Side-chain swaps in an antibody Fv against a phage repressor

The target was a phage repressor from Alcaligenaceae: MTTLAQRLAEAMAETGVTAADLVRATGAKAPSVHKWVHGLTKNIRGANLVAAARLLRVNEAWLADGKGPKSRSESTIGWPFPDISPEDYARLSEADREDIHALVRLKVSRLSKRDSAKAA

The starting antibody Fv had these heavy and light variable domains: VH: QVQLQESGPGLVKPSETLSLTCTVSGGSIDDDNHFWGWIRQPPGKGLEWIGSILVTGTTLYNPSLKSRVTISVDTSKNQFSLKMNSMTAADTAVYYCARPGPRSRGGGRPRGGVYFGYWGQGTLVTVSS VL: QSALTQPPSVSGAPGQRVAISCTGSSAINIGNRYIHWYQQLPRTAPKLLIYGNSNRPSGVPDRFSGSQSGTSASLVITGLQPEDEADYFCQSYDRRLNALVFGTGTKVTVL

Predicted structure:
Amino acid sequence: MTTLAQRLAEAMAETGVTAADLVRATGAKAPSVHKWVHGLTKNIRGANLVAAARLLRVNEAWLADGKGPKSRSESTIGWPFPDISPEDYARLSEADREDIHALVRLKVSRLSKRDSAKAA
Amino acid sequence: QVQLQESGPGLVKPSETLSLTCTVSGGSIDDDNHFWGWIRQPPGKGLEWIGSILVTGTTLYNPSLKSRVTISVDTSKNQFSLKMNSMTAADTAVYYCARPGPRSRGGGRPRGGVYFGYWGQGTLVTVSS
Amino acid sequence: QSALTQPPSVSGAPGQRVAISCTGSSAINIGNRYIHWYQQLPRTAPKLLIYGNSNRPSGVPDRFSGSQSGTSASLVITGLQPEDEADYFCQSYDRRLNALVFGTGTKVTVL
Repeated sequence: MTTLAQRLAEAMAETGVTAADLVRATGAKAPSVHKWVHGLTKNIRGANLVAAARLLRVNEAWLADGKGPKSRSESTIGWPFPDISPEDYARLSEADREDIHALVRLKVSRLSKRDSAKAA
Repeated sequence: QVQLQESGPGLVKPSETLSLTCTVSGGSIDDDNHFWGWIRQPPGKGLEWIGSILVTGTTLYNPSLKSRVTISVDTSKNQFSLKMNSMTAADTAVYYCARPGPRSRGGGRPRGGVYFGYWGQGTLVTVSS
Repeated sequence: QSALTQPPSVSGAPGQRVAISCTGSSAINIGNRYIHWYQQLPRTAPKLLIYGNSNRPSGVPDRFSGSQSGTSASLVITGLQPEDEADYFCQSYDRRLNALVFGTGTKVTVL
């Protein structure tokens, strides 16, 4: 549905990544990157795809083919546990999640008290 | 030093098409993959991004306007243009063209998304009912 | 659908500190965003003031600073001066819309 050039443009607009940045991050030659952004090729291959997707903070499948979500961050924005997947968190019991929520709520309440004291 | 200048009619009748051109001077429009932008501001109100174009012709549009907006580039004239169909009184605004940047000059440069460091003076477009 | 909310106005006397908040319409949307700030003097085009949360372009005085924390961003003006009386807009990218979005705007009045 969308083209490679269109998906690149969307990701570049979000991140501010330029064609020069893509050259540096992938190690691809500038004429190759030029072909990607001008729509002169339909595919980015292999290691170049991996490096480009990482720099642009998008999923490889989305960048390569337009398949699936653009990035995990649409489904995990604000996820506080970088070492714990949402899937593993979901396997916790309801009681365990309630305990975690209570601790987070306590810590947050302490920030509000500190912020009020600073404002005064 | 890059400068941008909007040109086009200041008065448009309802239902007609607005056509504006941004002329770039002091630099080339085909330098790197800049996102050349159109932004508008109704009198006394806030800023609204209309859309942006890479020199390659690839465009991004504000979804609320996409159905009636076309942005194009003419590298031989160092210009990019806005066409907006079906104008209404709600489209009365100052229209700005803009270019991203400036970027960091040295190493350790942050990548901060797209922001507009270069703006035209703006042109008022009134849609008279 | 203004994704970025700012207070309509703030005021301060010369020499004082003022702060302008920029808050996303959803806390989930702020965490990995870059926030940019523009100053708009009366009857002029916006001028880039801060980019990438906290970076000042050449020529912007260091009394202007930006930060981002959690669900909001902040522009701070220290040593407020009469020429700082202007409208201020934040700007970011809305990933759901694939659109650049500007904040609602804040008028700074110098008393």

Numbering runs sequentially along each chain, not by an antibody scheme, and residues marked heavy or light belong to the antibody. Every structure and binding outcome here was computed, and none was measured.

The site centred on the target helix carrying Ala9, Met12, Ala13 and Glu14. Heavy Phe35, Leu54, Leu60 and Val114 and light Tyr93 lay against it, while the backbone of heavy Gly113 hydrogen-bonded to that of target Thr15. Around this core, heavy Thr56 met target Val37 and His38, and salt bridges joined heavy Arg103 to target Asp21 and light Arg95 to target Glu14.

The first candidate, light Tyr93Arg in CDR-L3, was a far poorer predicted binder than the start. The tyrosine had rested against target Ala13 and Glu14, whereas the arginine variant could not be placed reliably. A positive charge near a glutamate might look attractive, but it apparently could not substitute for the flat ring.

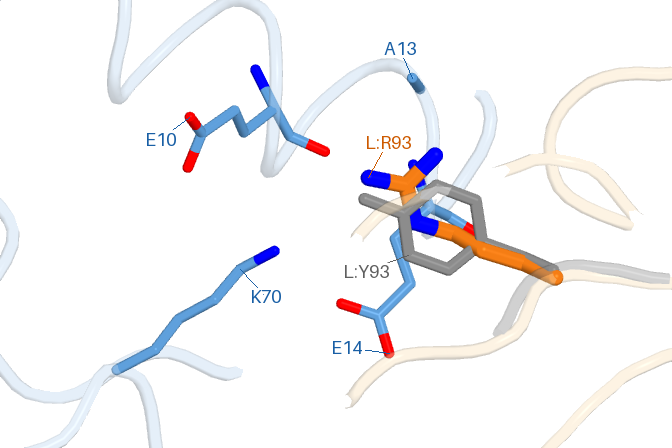
Light Tyr93Arg is overlaid on the earlier pose near target Glu10, Ala13, Glu14 and Lys70, with the old side chain gray, the new one orange and target residues blue. The close-ups each come from a single predicted structure, whose polar contacts are dashed; the discussion ignores those that don't recur across predictions.

With light Tyr93Gln, predicted affinity also decreased sharply, and again no dependable pose emerged. Since charged and neutral replacements both failed, the likely common cause was loss of the aromatic surface over target Ala13 and Glu14. The start remained the running best.

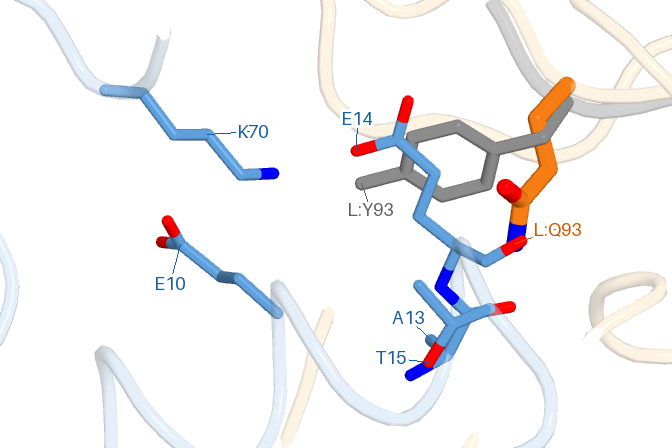
Light Tyr93Gln is overlaid on the earlier pose beside target Glu10, Ala13, Glu14, Thr15 and Lys70.

Light Leu100Gln, also in CDR-L3, increased predicted affinity and became the running best. Leucine had made no lasting target contact, but in a shifted pose glutamine hydrogen-bonded to the backbone of target Ala13. An amide offers a backbone the polar partner that a hydrocarbon cannot, which plausibly explained the gain.

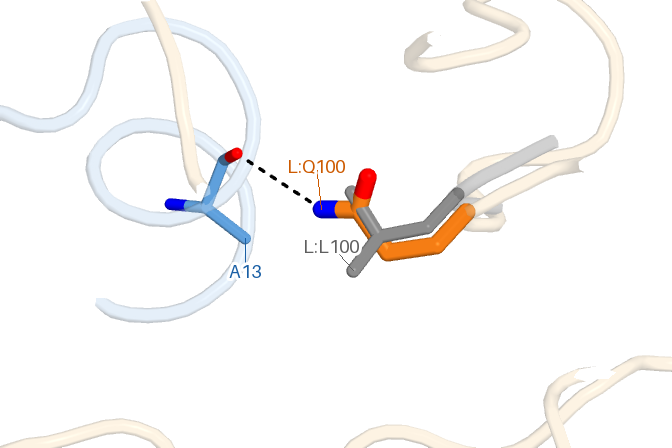
Light Leu100Gln is shown with target Ala13.

Heavy His34Val, in CDR-H1, left predicted affinity about the same and was not kept. Neither side chain engaged the target consistently. Hydrogen bonds appeared nearby, from heavy Asp32 to the target's own His34 and His38 and from heavy Asn33 to the backbone of target Ala19, but brought no net benefit.

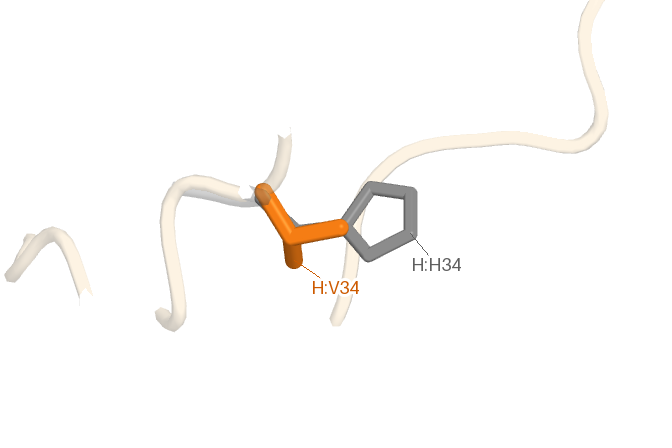
Heavy His34Val is shown with the old binder overlaid on the new pose and no target residue near enough to draw.

In CDR-H3, heavy Gly107Tyr gave a comparable predicted binder and was set aside. Glycine had only grazed target Asp21 and Arg24, while tyrosine lay against that arginine. However, the pose moved and heavy Leu60 lost contact with target Ala9, so one contact may simply have been traded for another.

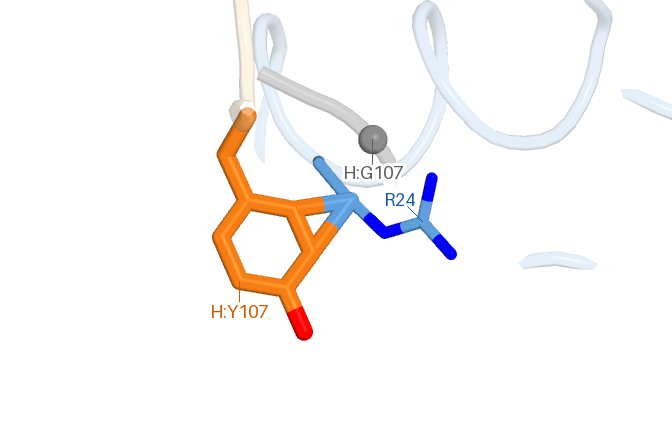
Heavy Gly107Tyr appears beside target Arg24, with the old binder overlaid on the new pose.

Heavy Thr56Ser, in CDR-H2, made a better predicted binder and joined light Gln100 in the running best. Serine kept threonine's contacts with target Val37 and His38, and elsewhere light Tyr93 gained a hydrogen bond to the backbone of target Glu10. Removing a methyl group while retaining the hydroxyl may have eased a close fit, though the unchanged local contacts did not establish this.

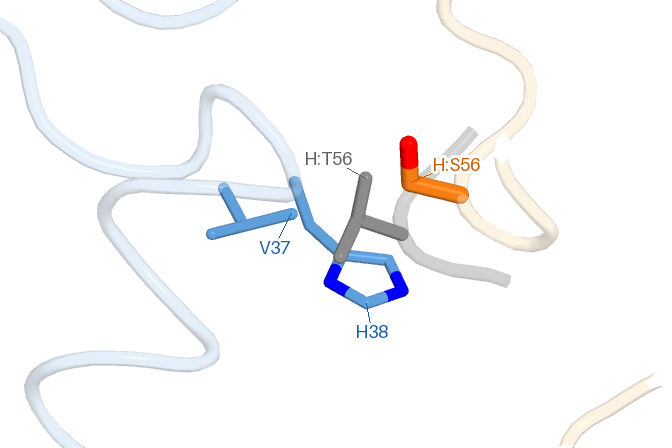
Heavy Thr56Ser is shown with target Val37 and His38.

Predicted affinity hardly moved with heavy Phe35Tyr in CDR-H1, so phenylalanine stayed. Both rings covered target Ala9, Met12 and Ala13, and tyrosine added a hydrogen bond to the backbone of target Ala9. The pose shifted, bringing heavy Asp32 and Asn33 into contact with the target but breaking the new bond from light Tyr93. These changes may have cancelled out.

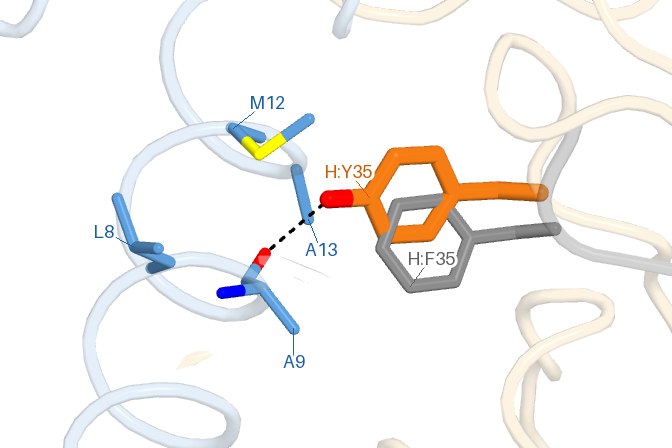
Heavy Phe35Tyr is shown among target Leu8, Ala9, Met12 and Ala13.

The CDR-H3 swap heavy Val114Ile increased predicted affinity and was carried forward. Valine had touched target Ala13, and isoleucine, one carbon larger, reached target Gly16 as well. Such small residues leave room for a larger hydrophobic partner. Light Tyr93 lost its hydrogen bond, while heavy Asp32 bonded to target His34 and His38 and heavy Asn33 met target Thr18. The same changes had accompanied heavy Phe35Tyr without benefit, making the extra packing the likelier explanation.

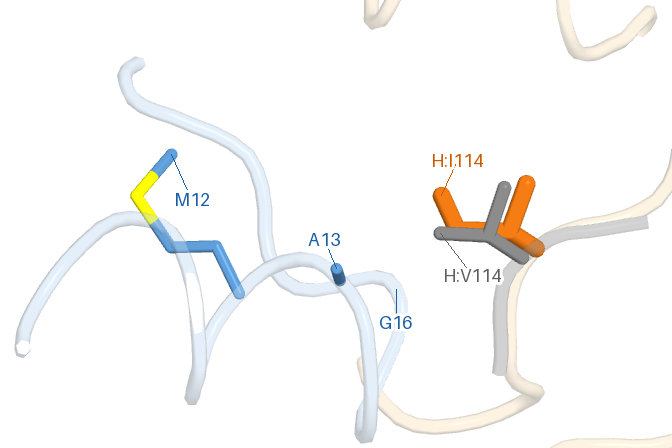
Heavy Val114Ile is shown with target Met12, Ala13 and Gly16.

Light Arg96Ser, in CDR-L3, made no appreciable difference to predicted affinity and was dropped. Neither residue held a stable target contact, which probably explained why length and charge mattered so little there.

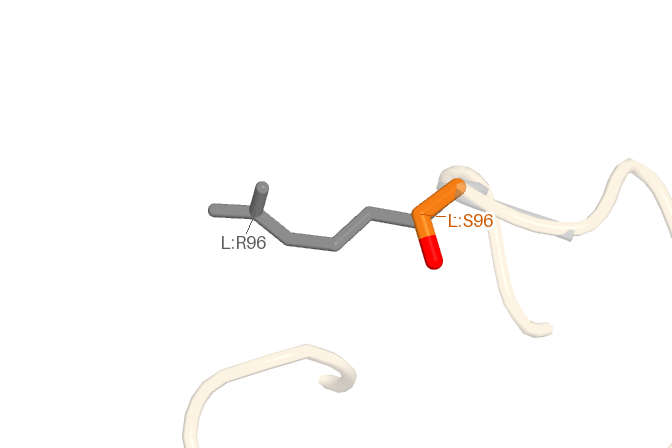
Light Arg96Ser is shown with the old binder overlaid on the new pose and no target residue within drawing range.

Heavy Leu60Tyr, in CDR-H2, produced a much poorer predicted binder and was rejected. Leucine had lain against target Glu10, whereas tyrosine sat on target Ala9 and Ala13 in an altered pose. Heavy Phe35 gained contacts with target Gly16, Val17 and Thr18, but heavy Asp32 and Asn33 lost those they had recently acquired. The bulky ring seemed to fit only by displacing the antibody.

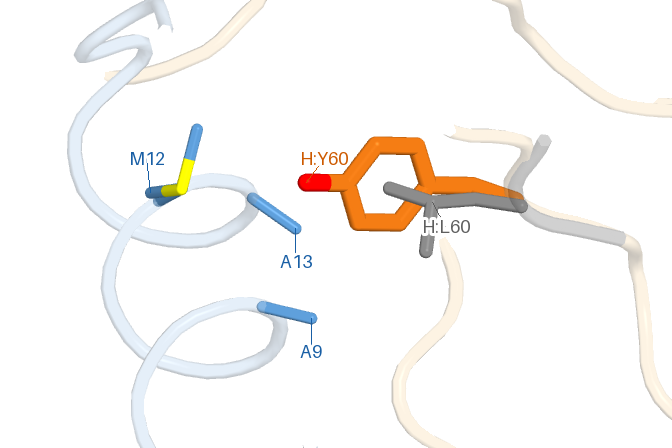
Heavy Leu60Tyr appears with target Ala9, Met12 and Ala13, the old binder overlaid on the new pose.

After heavy Arg103Leu in CDR-H3, predicted affinity was essentially unchanged, and the running best stood. Arginine had formed a salt bridge with target Asp21 and a hydrogen bond to the backbone of target Gly16, while leucine merely brushed target Thr18. Yet the swap also ended two close approaches of positive charges, heavy Arg103 to target Arg24 and heavy Arg111 to target Arg57. Reduced repulsion may have offset the lost bonds.

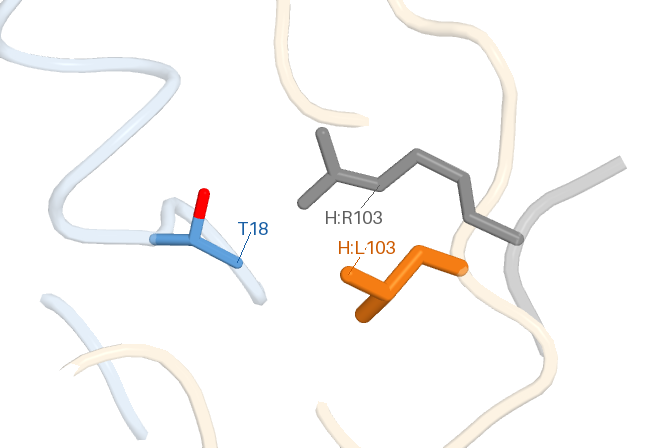
Heavy Arg103Leu appears near target Thr18, with the old binder overlaid on the new pose.

Heavy Gly112Met, in the same loop, was a similar predicted binder and was not adopted. Both residues made a backbone-to-backbone hydrogen bond with target Thr15, an interaction that needs no side chain. Methionine added no contact, and heavy Pro110 lost its contact with target Asp21.

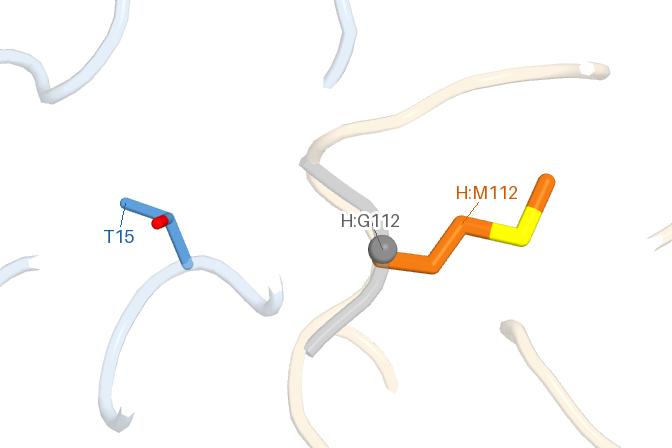
Heavy Gly112Met appears beside target Thr15, with the old binder overlaid on the new pose.

Next door, heavy Arg111Leu left predicted affinity roughly level, so arginine stayed. It had leaned on target Thr15 and Leu55, close to the like charge of target Arg57. Leucine met target Val17 instead, while heavy Thr58 and Pro110 lost contact with target Ala9 and Asp21, respectively. Relief from repulsion perhaps balanced the reduced packing.

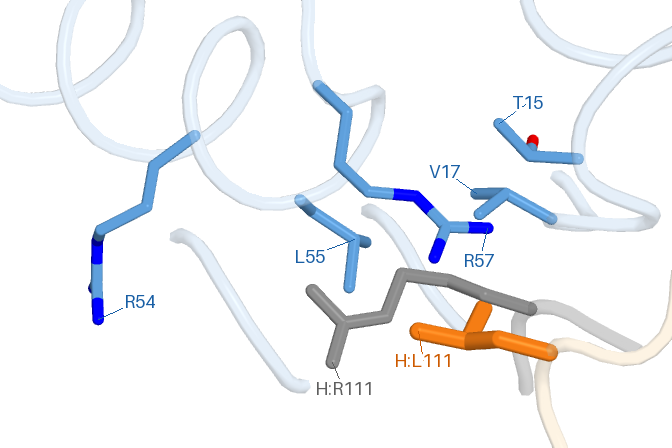
Heavy Arg111Leu is shown among target Thr15, Val17, Arg54, Leu55 and Arg57.

Heavy Gly113Gln, also in CDR-H3, decreased predicted affinity greatly and was discarded. The backbone bond to target Thr15 disappeared, and glutamine scarcely reached target Glu14. As the pose moved, heavy Ser56 parted from target Val37 and heavy Thr58 from target Ala9. Glycine permits close approaches and unusual backbone angles, either of which this position may have required.

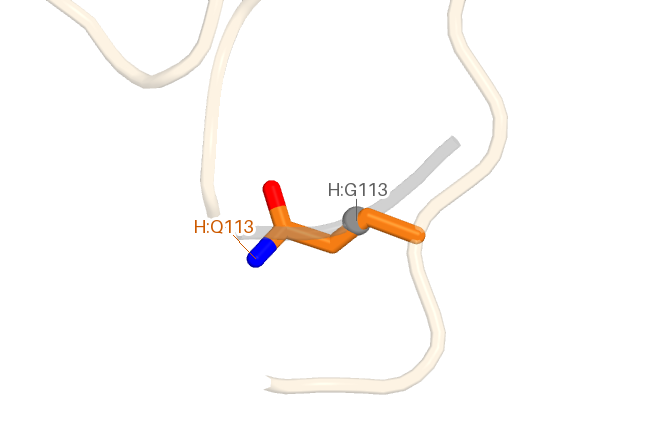
Heavy Gly113Gln is shown with the old binder overlaid on the new pose and no target residue close enough to draw.

Heavy Gly113Asn was likewise a far poorer predicted binder, and glycine was retained. Where glycine had bonded to target Thr15, this candidate yielded no trustworthy pose to inspect. The failure of a shorter amide supported the inference that the position had little tolerance for a side chain.

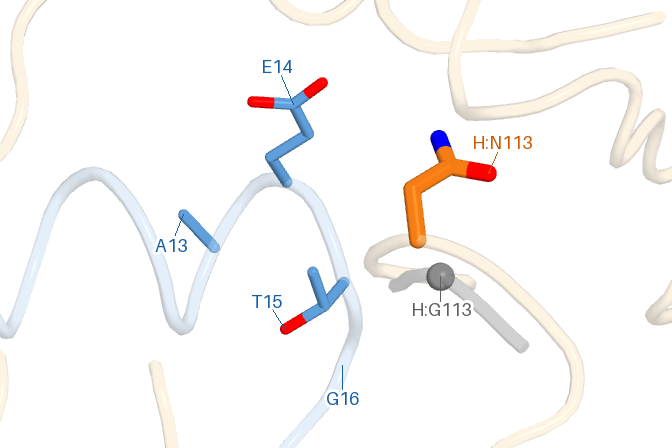
Heavy Gly113Asn is overlaid on the earlier pose near target Ala13, Glu14, Thr15 and Gly16.

Back in CDR-H2, heavy Ser56Ile decreased predicted affinity and was not kept. Serine had nestled against target Val37 and His38, but the larger isoleucine only skimmed the histidine. Heavy Thr58 gained a hydrogen bond to the backbone of target Val37 and heavy Leu60 touched target Ala9, while heavy Pro110 left target Asp21. Serine had now outperformed two beta-branched residues, suggesting a preference for a small, unbranched side chain.

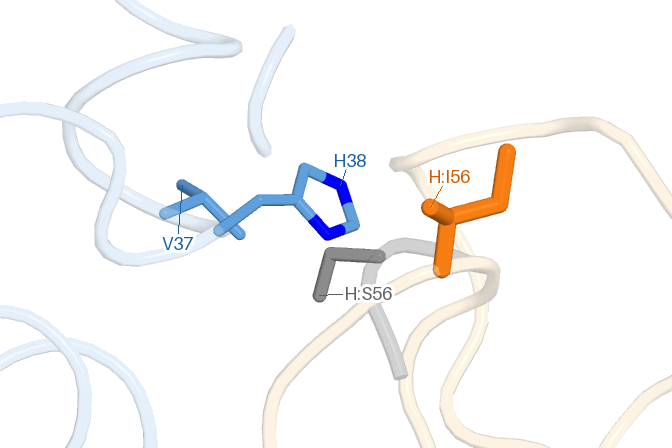
Heavy Ser56Ile is shown with target Val37 and His38.

The best design overall carried light Leu100Gln, heavy Thr56Ser and heavy Val114Ile: VH: QVQLQESGPGLVKPSETLSLTCTVSGGSIDDDNHFWGWIRQPPGKGLEWIGSILVSGTTLYNPSLKSRVTISVDTSKNQFSLKMNSMTAADTAVYYCARPGPRSRGGGRPRGGIYFGYWGQGTLVTVSS VL: QSALTQPPSVSGAPGQRVAISCTGSSAINIGNRYIHWYQQLPRTAPKLLIYGNSNRPSGVPDRFSGSQSGTSASLVITGLQPEDEADYFCQSYDRRLNAQVFGTGTKVTVL

It was a far better predicted binder than the start, and its interface was modelled with confidence.

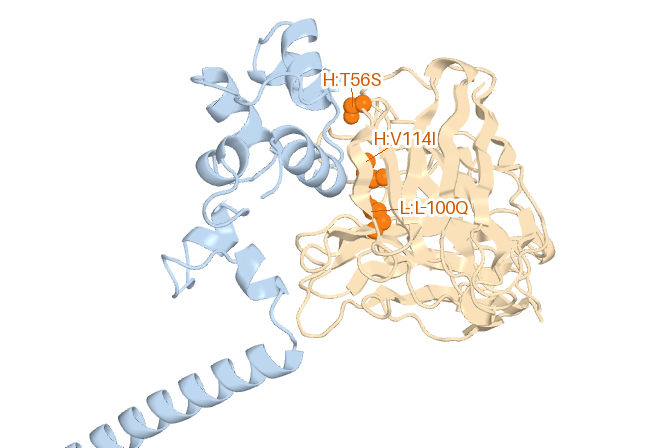
The whole final complex is shown with the target pale blue, the binder pale orange and the side chains that differ from the start as orange spheres.

The predictions favored close coverage of the target helix around Ala13. That meant aromatic rings at light 93 and heavy 35, isoleucine at heavy 114, and glutamine at light 100 to bond with the target backbone. They also favored glycine at heavy 113 against target Thr15, a small serine at heavy 56 against target Val37 and His38, and leucine over tyrosine at heavy 60. Swaps at heavy 34, 103, 107, 111 and 112 and light 96 made little predicted difference. The changes to avoid were flexible polar replacements for light Tyr93, a side chain at heavy 113, and added bulk at heavy 56 or 60.